Interviewer: How can a nanobody grip a site made mostly of loops, where oily side chains mingle with charged ones? The target is an Fe2OG dioxygenase domain-containing protein from leotiomyceta.

Target sequence: MVRYQPGQKFDLHHDWYPTLQRLKDGRRFNRIASFFVYLEDDCAEGETYFPYIETGNLQRIPDERKFHVHEDGGIAFPPIAGNAVFWVNLLANGTGDMRVMHAGLPVVEGLKTAMNLWPRRYAR

Starting nanobody: QVQLQESGGGLVQAGGSLRLSCAASGSISSISFVGWYRQAPGKQREFVAISYLGQTPDAGSVKGRFTISRDNAKNTVYLQMNSLEPEDTAVYYCNVKEGKGDYWGQGTQVTVSA

Predicted starting complex, target first:
């Protein structure tokens, strides 16, 4: 569980590991996917921003509160308590996907609370 | 298959500069992703700077101090490191992704003394 106060952010990064991580029992894994679950949204801004996802020819979105095209390109997901952002970290061959690099934009006002879930893919 | 060899690491005083080179065994002109990562003892490998789709973002930990570039004629990727700090001490790795390939060099040690 992570909590962001006004002015707090998370710089651009990816959730997948460049090299497999190893458990004490010798199994190796990577994060095949991520969930970022918004728990509290009594805040201003603080979106989860994916600059490298193509927005292409997006048609009208029925509820633009769920996500929007960022002015600098890419997609932003505003905090909405009870919502989650889900993305796949690994390509089919196990290589990390650069398109899911993301940042936590600064919280301007209030408090953002969220939870990370990282499903694992184990190597044989 | 692409083989990568980093060079240019060494010992440098804080505030100094280094330029790392990564020589590739094959053409990199069509490669959409090249990057530099680093790993300090006891820490996870982290991205430092990447070149992807004509953009060259850097990690927040090196904000504005490091610049990735490439010279396709020489099949070489560079990392210019300025204003070095002791916290930049790490093994630096070159990475290239091409189609299904994910290629890494053996790394070059950078040590920044106070």
């Amino acid at each position: 569980m992570v909590r962001y106060q006004p002015g707090q952010k998370f710089d651009l990064h990816h959730d997948w590991y460049p090299t497999l991580q190893r458990l004490k029992d010798g199994r190796r894994f990577n994060r095949i996917a991520s969930f970022f679950v918004y728990l509290e949204d009594d805040c201003a801004e603080g979106e989860t921003y994916f600059p490298y996802i193509e927005t292409g020819n997006l048609q009208r979105i029925p509820d633009e509160r769920k996500f929007h095209v960022h002015e600098d390109g890419g997609i932003a997901f505003p905090p909405i308590a009870g919502n989650a952002v889900f993305w796949v970290n690994l390509l089919a061959n196990g290589t990390g996907d650069m398109r899911v690099m993301h940042a936590g934009l600064p919280v301007v006002e209030g408090l953002k609370t969220a939870m990370n879930l990282w499903p694992r893919r184990y190597a044989r | 298959q692409v083989q990568l060899q980093e060079s240019g690491g060494g010992l440098v005083q804080a505030g100094g500069s280094l330029r790392l080179s990564c020589a590739a065994s094959g053409s990199i002109s069509s490669i959409s992703f090249v990057g530099w990562y680093r790993q300090a003892p006891g820490k996870q490998r982290e991205f430092v700077a990447i070149s992807y789709l004509g953009q060259t973002p850097d990690a927040g930990s090196v904000k504005g101090r490091f610049t990735i570039s490439r010279d396709n004629a020489k099949n070489t990727v560079y990392l210019q490191m300025n204003s070095l700090e002791p916290e930049d001490t790490a093994v630096y790795y070159c990475n290239v992704k091409e189609g299904k390939g994910d290629y890494w060099g053996q790394g070059t040690q950078v040590t920044v003394s106070a």

Designer: It has to cover the oily surface without stranding polar groups. The structures and binding effects here are plausible, but they are computed, not measured. Numbering is sequential along each chain, not an antibody scheme.

Interviewer: What happens with F to I at position 33, in CDR1, and D to S at position 102, in CDR3?

Designer: That variant is expected to be a much weaker binder. Originally, binder F33 rests against target M98, and binder D102 against target T95. No reliable pose emerges afterward, so the start remains the running best.

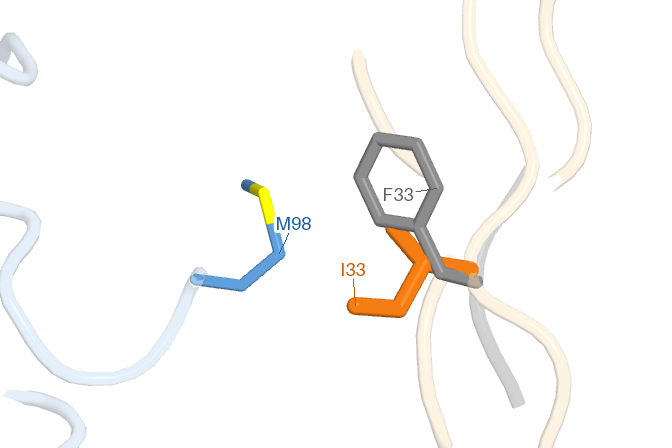
F to I at position 33, overlaid on the earlier pose near target M98, with the old side chain gray, the new orange and the target blue. Each close-up shows one of several predicted models, with close polar atoms joined by dashes; the text goes by what most predictions agree on, which may be fewer bonds.

Interviewer: And Y to V at position 52 and P to M at position 57, both in CDR2, with K to Y at position 97, in CDR3?

Designer: A much weaker binder is expected. The replaced residues cover target M98, L12, Y52 and W16. The variant cannot be placed confidently, leaving the cause unclear.

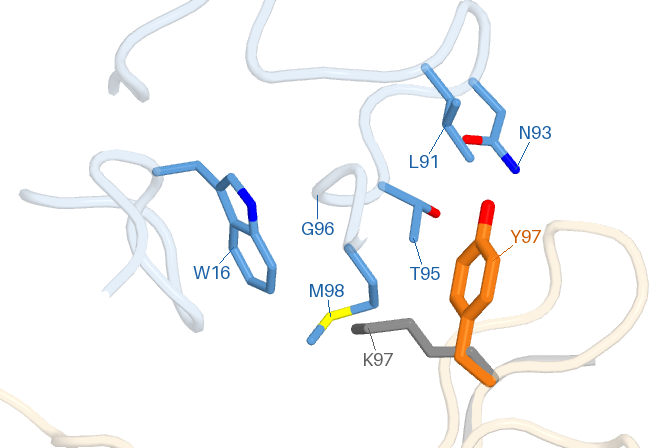
K to Y at position 97, overlaid on the earlier pose near target W16 and M98.

Interviewer: What about K to P at position 97 and D to E at position 102?

Designer: It is expected to be a weaker binder. Proline lacks the long chain that binder K97 lays along target W16 and M98, and it constrains the backbone. Either could matter, but the pose is uncertain.

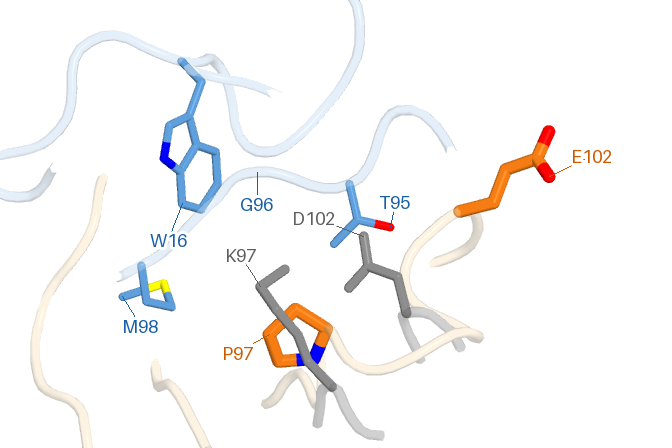
K to P at position 97 and D to E at position 102, overlaid on the earlier pose near target W16, T95 and M98.

Interviewer: Take Q to K at position 55, in CDR2, with K to W at position 97.

Designer: This is expected to be a much stronger binder, and becomes the running best. Binder W97 leaves target W16 to nestle against L91, D97, M98 and R99, and hydrogen-bonds to the target's G96 backbone. Tryptophan offers both a broad face and a donor, which probably suits this loop. Binder K55 only grazes target Y52 and D72, while binder F33 gains target Y52 and R99. The edits share the credit.

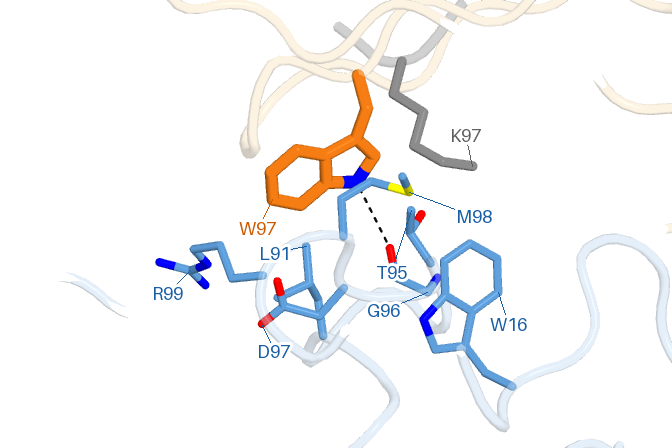
K to W at position 97, beside target L91, G96, D97, M98 and R99.

Interviewer: From there, F to Q at position 33 and I to H at position 50, in CDR2?

Designer: Expect a much weaker binder, with no dependable pose. Both original side chains contact target M98, and polar replacements may cover that methionine poorly.

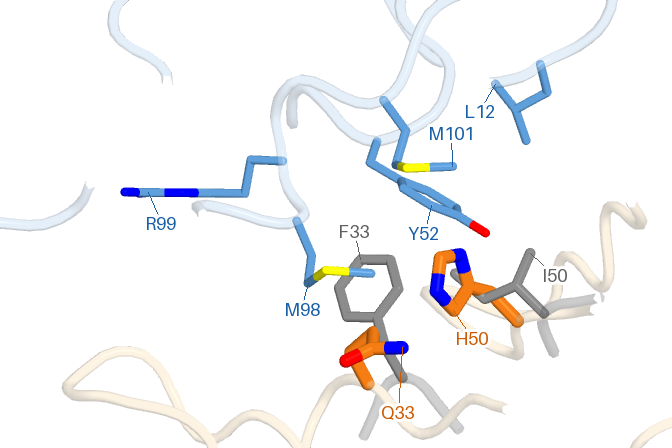
F to Q at position 33 and I to H at position 50, near target Y52, M98 and M101.

Interviewer: How about P to R at position 57 and G to L at position 99, in CDR3?

Designer: The variant is expected to be a weaker binder, and it docks differently. Binder R57 trades target L12 for a salt bridge with E45. Binder L99, formerly a glycine skimming target L91, meets Y49 and P51 and forms a backbone hydrogen bond with L12. These contacts apparently don't repay leaving the old arrangement.

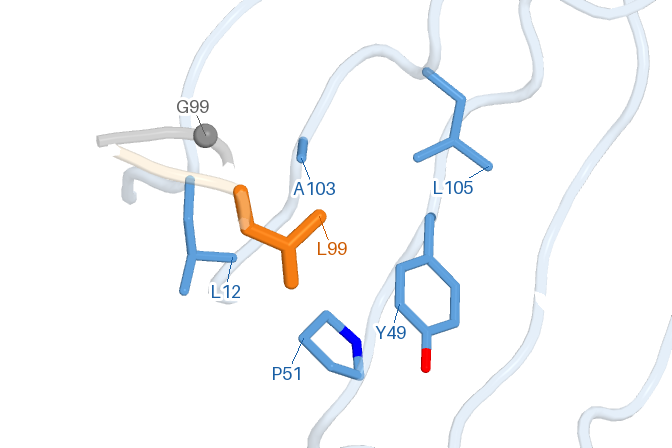
G to L at position 99, with the old binder overlaid on the new pose, near target L12, Y49 and P51.

Interviewer: And F to L at position 33 with K to E at position 55?

Designer: A much weaker binder is expected, without a trustworthy pose. Leucine removes the ring lying against target Y52, M98 and R99, while glutamate could put a negative charge near target D72. Either might be responsible.

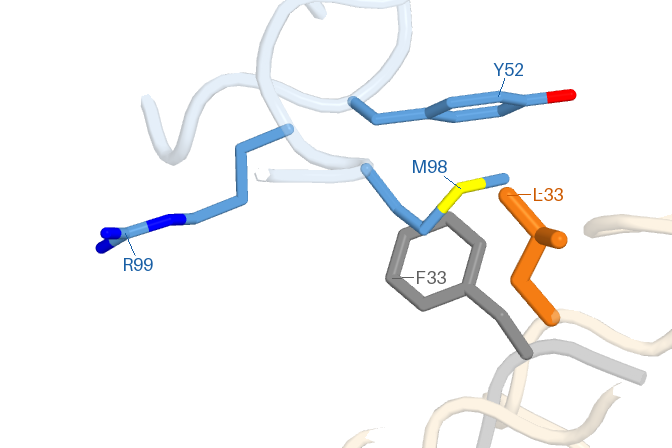
F to L at position 33, near target Y52, M98 and R99.

Interviewer: What of Y to I at position 52 and K to Y at position 55?

Designer: This too is expected to be a much weaker binder. Binder Y52 and K55 both border the target's own Y52, but the variant has no credible pose to explain the loss.

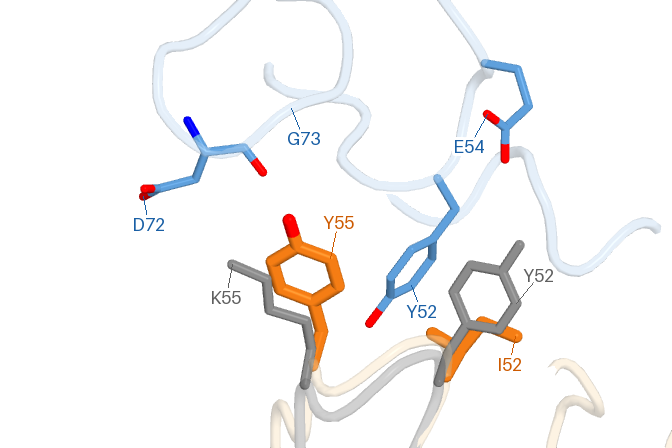
Y to I at position 52 and K to Y at position 55, overlaid on the earlier pose near target Y52 and D72.

Interviewer: Suppose we take F to M at position 33 and W to K at position 97.

Designer: We should expect a much weaker binder. Both rings around target M98 and R99 disappear, along with the donor to target G96. The pose is unresolved, but flexible chains plausibly replace those flat surfaces badly.

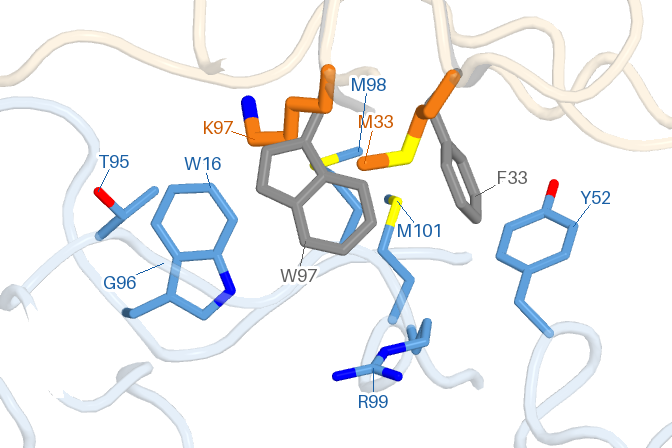
F to M at position 33 and W to K at position 97, overlaid on the earlier pose near target G96, M98 and R99.

Interviewer: And Y to T at position 52, with K to S at position 100, in CDR3?

Designer: That is expected to be a stronger binder, and it is the new running best. Binder T52 still meets target Y52, so a ring seems unnecessary there. Binder S100 brushes target N93, where the lysine has no lasting contact. Such small differences don't clearly explain the gain.

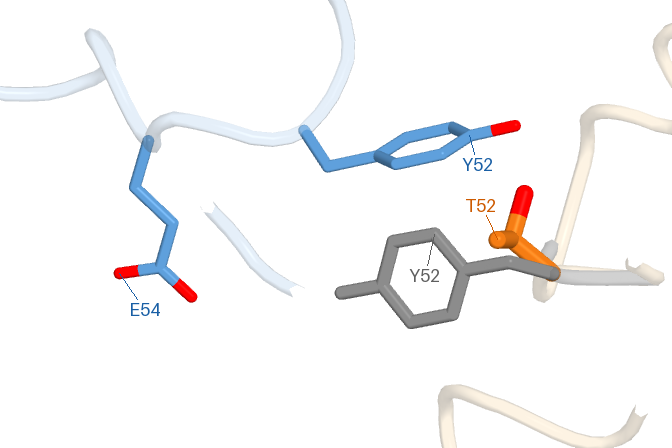
Y to T at position 52, near target Y52 and E54.

Interviewer: What about S to K at position 32, in CDR1, and D to N at position 102?

Designer: Predicted binding is about unchanged, so neither is kept. Binder K32 forms a salt bridge with target E54, which serine doesn't reach. Binder N102 goes from touching target T95 to hydrogen-bonding with it and the G96 backbone. Such bonds may merely replace bonds to water.

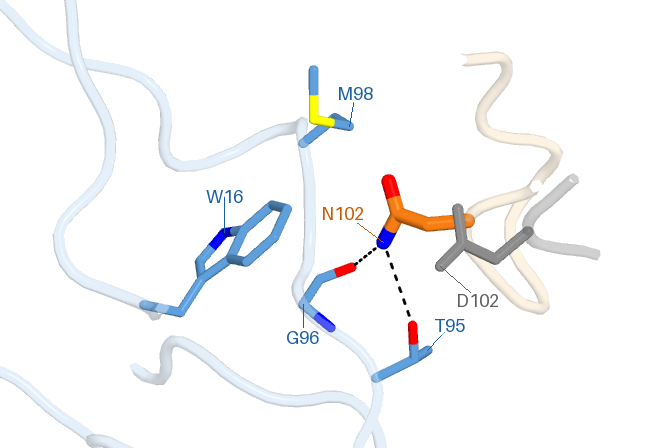
D to N at position 102, near target T95 and G96.

Interviewer: Consider I to T at position 28, in CDR1, P to G at position 57 and G to D at position 99.

Designer: It is expected to bind about as well, and the running best stands. Binder position 28 stays out of steady contact, and G57 skims target L12 and Y52 as proline does. Binder D99 pairs with target R99, possibly offset by binder K63 sitting near the like-charged target K9.

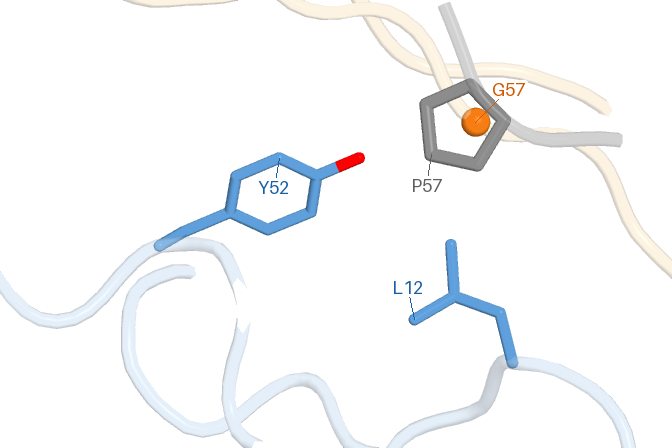
P to G at position 57, near target L12 and Y52.

Interviewer: And S to K at position 32, T to D at position 52 and P to G at position 57?

Designer: Together they are expected to make a stronger binder, which becomes the running best. Binder K32 bridges to target E54, binder D52 keeps contact with target Y52, and binder G57 now hydrogen-bonds to that tyrosine through its backbone. Glycine supplies a backbone NH that proline lacks and may let CDR2 settle closer. Binder Y37, F47 and I50 also gain target M98, L12 and M101, respectively. Only the aspartate is new to us, but the combination may be what counts.

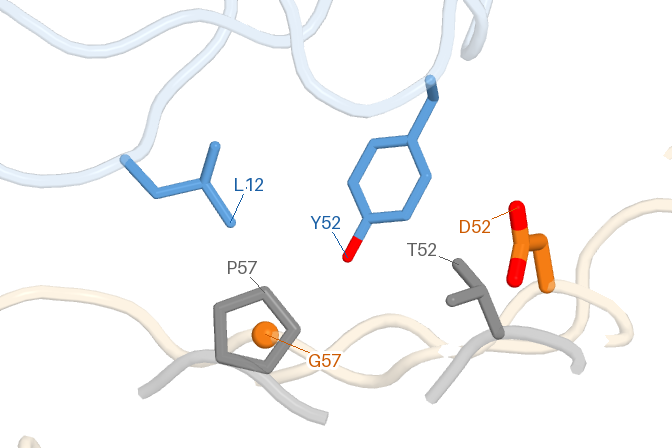
T to D at position 52 and P to G at position 57, near target L12 and Y52.

Interviewer: On that design, G to D at position 99 and D to N at position 102?

Designer: No real change in binding is expected, so neither is adopted. Binder D99 only grazes target L91, like the glycine. Binder N102 swaps contact with target T95 for a hydrogen bond to the G96 backbone, apparently an even exchange.

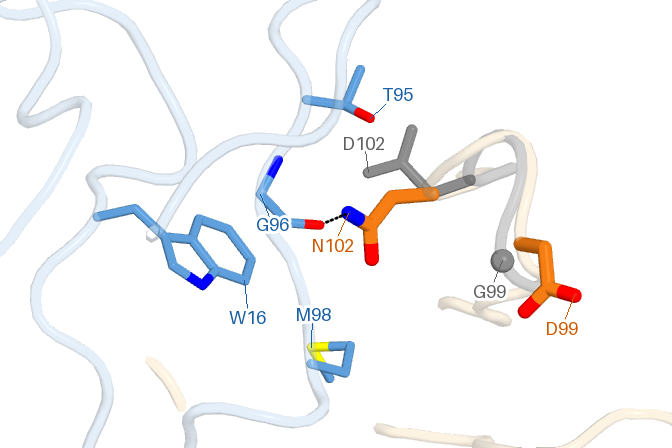
G to D at position 99 and D to N at position 102, near target T95 and G96.

Interviewer: What about I to Y at position 50 and N to E at position 95, in CDR3?

Designer: The expectation is a much weaker binder, with no convincing pose. Binder I50 fits among target Y52, M98 and M101, where tyrosine may be too bulky. Glutamate could also bury a charge, since binder N95 borders target M98.

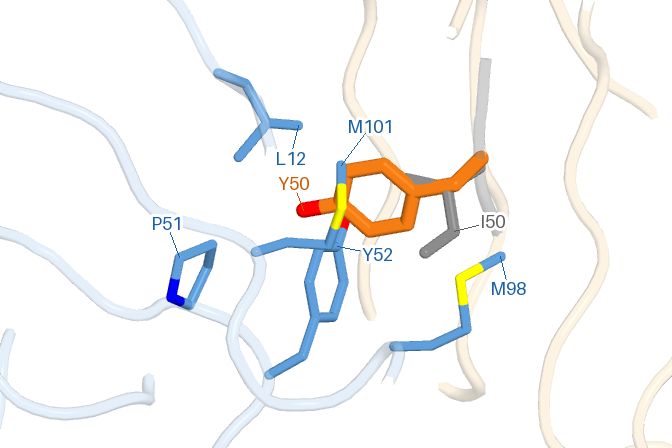
I to Y at position 50, overlaid on the earlier pose near target Y52, M98 and M101.

Interviewer: And F to Y at position 33, A to L at position 59, in CDR2, and G to L at position 101, in CDR3?

Designer: This is expected to be a much weaker binder. Binder Y33 keeps target Y52 and M98 but loses R99, and the leucines make only glancing contacts. The bond from binder G57 to target Y52 also goes, suggesting that added bulk unseats the interface.

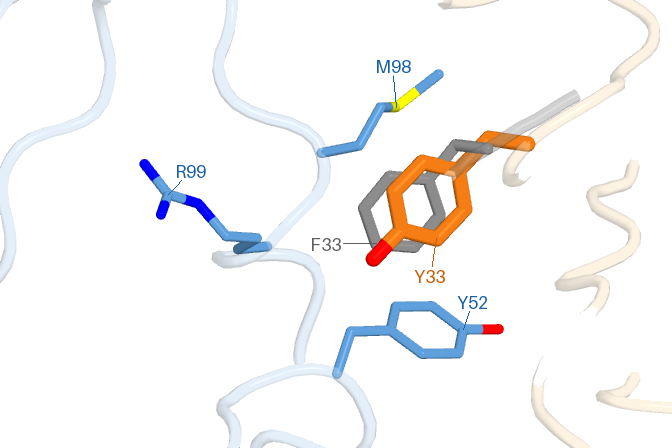
F to Y at position 33, near target Y52, M98 and R99.

Interviewer: Take F to D at position 33, D to K at position 52 and G to F at position 99.

Designer: A weaker binder is expected. Binder D33 and F99 find no steady partner, although binder K52 reaches target R99 as well as Y52. The salt bridge to target E54 and the hydrogen bond to target G96 vanish, perhaps because the ring at binder position 33 supports neighboring contacts.

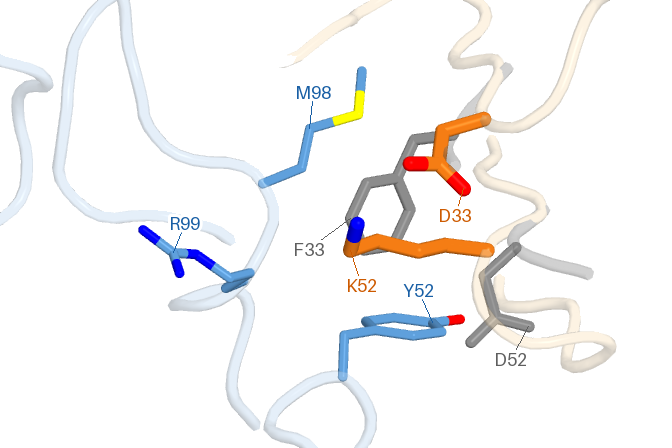
F to D at position 33 and D to K at position 52, near target Y52, M98 and R99.

Interviewer: How about K to R at position 32, G to M at position 57 and W to Y at position 97?

Designer: That variant is expected to be a much weaker binder. Binder R32 retains the bridge to target E54, but binder M57 trades the backbone bond with target Y52 for contact with P51. Binder Y97 meets target W16, T95 and M98, giving up L91, D97, R99 and the G96 bond. Tyrosine seems a poor stand-in for tryptophan, though it isn't tested alone.

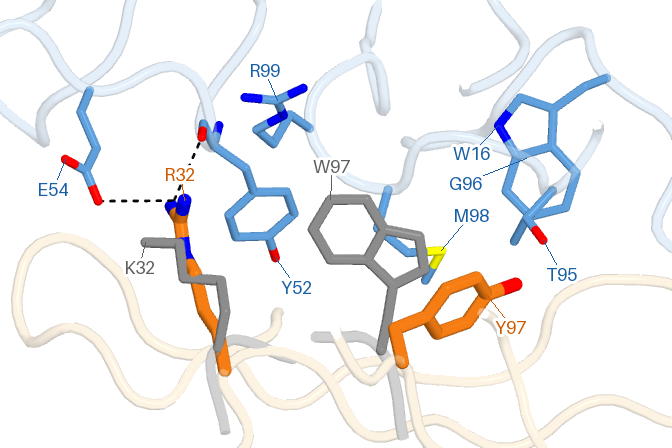
K to R at position 32 and W to Y at position 97, near target W16, E54, G96 and M98.

Interviewer: Which design comes out best overall?

Designer: The one carrying K32, D52, K55, G57, W97 and S100. It is expected to be a much stronger binder than the start, with a confidently modelled interface.

Final sequence: QVQLQESGGGLVQAGGSLRLSCAASGSISSIKFVGWYRQAPGKQREFVAISDLGKTGDAGSVKGRFTISRDNAKNTVYLQMNSLEPEDTAVYYCNVWEGSGDYWGQGTQVTVSA

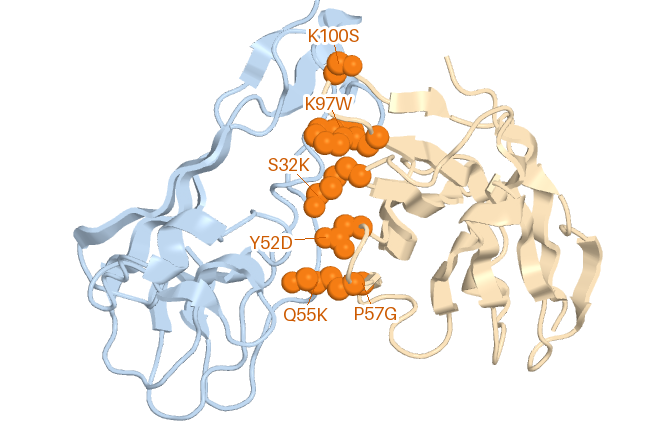
The final complex, with the target pale blue, the binder pale orange and side chains changed from the start as orange spheres.

Interviewer: So what does this target want?

Designer: The predictions favor surrounding target M98 with tryptophan at binder position 97, phenylalanine at 33 and isoleucine at 50. Near target Y52, they favor a small polar residue at binder position 52, glycine at 57 and lysine at 55, which hydrogen-bonds to the target's P51 and D72 backbones. Binder K32 complements target E54, and binder S100 bonds through its backbone to target N93. The framework contributes too, with binder Y37 at target H14 and P18, and binder F47 at target L12 and M101.

They disfavor replacing the core trio or adding bulk at binder positions 57 and 99, and extra polar contacts at the rim bring little by themselves. Because the edits come in groups, these preferences are inferences.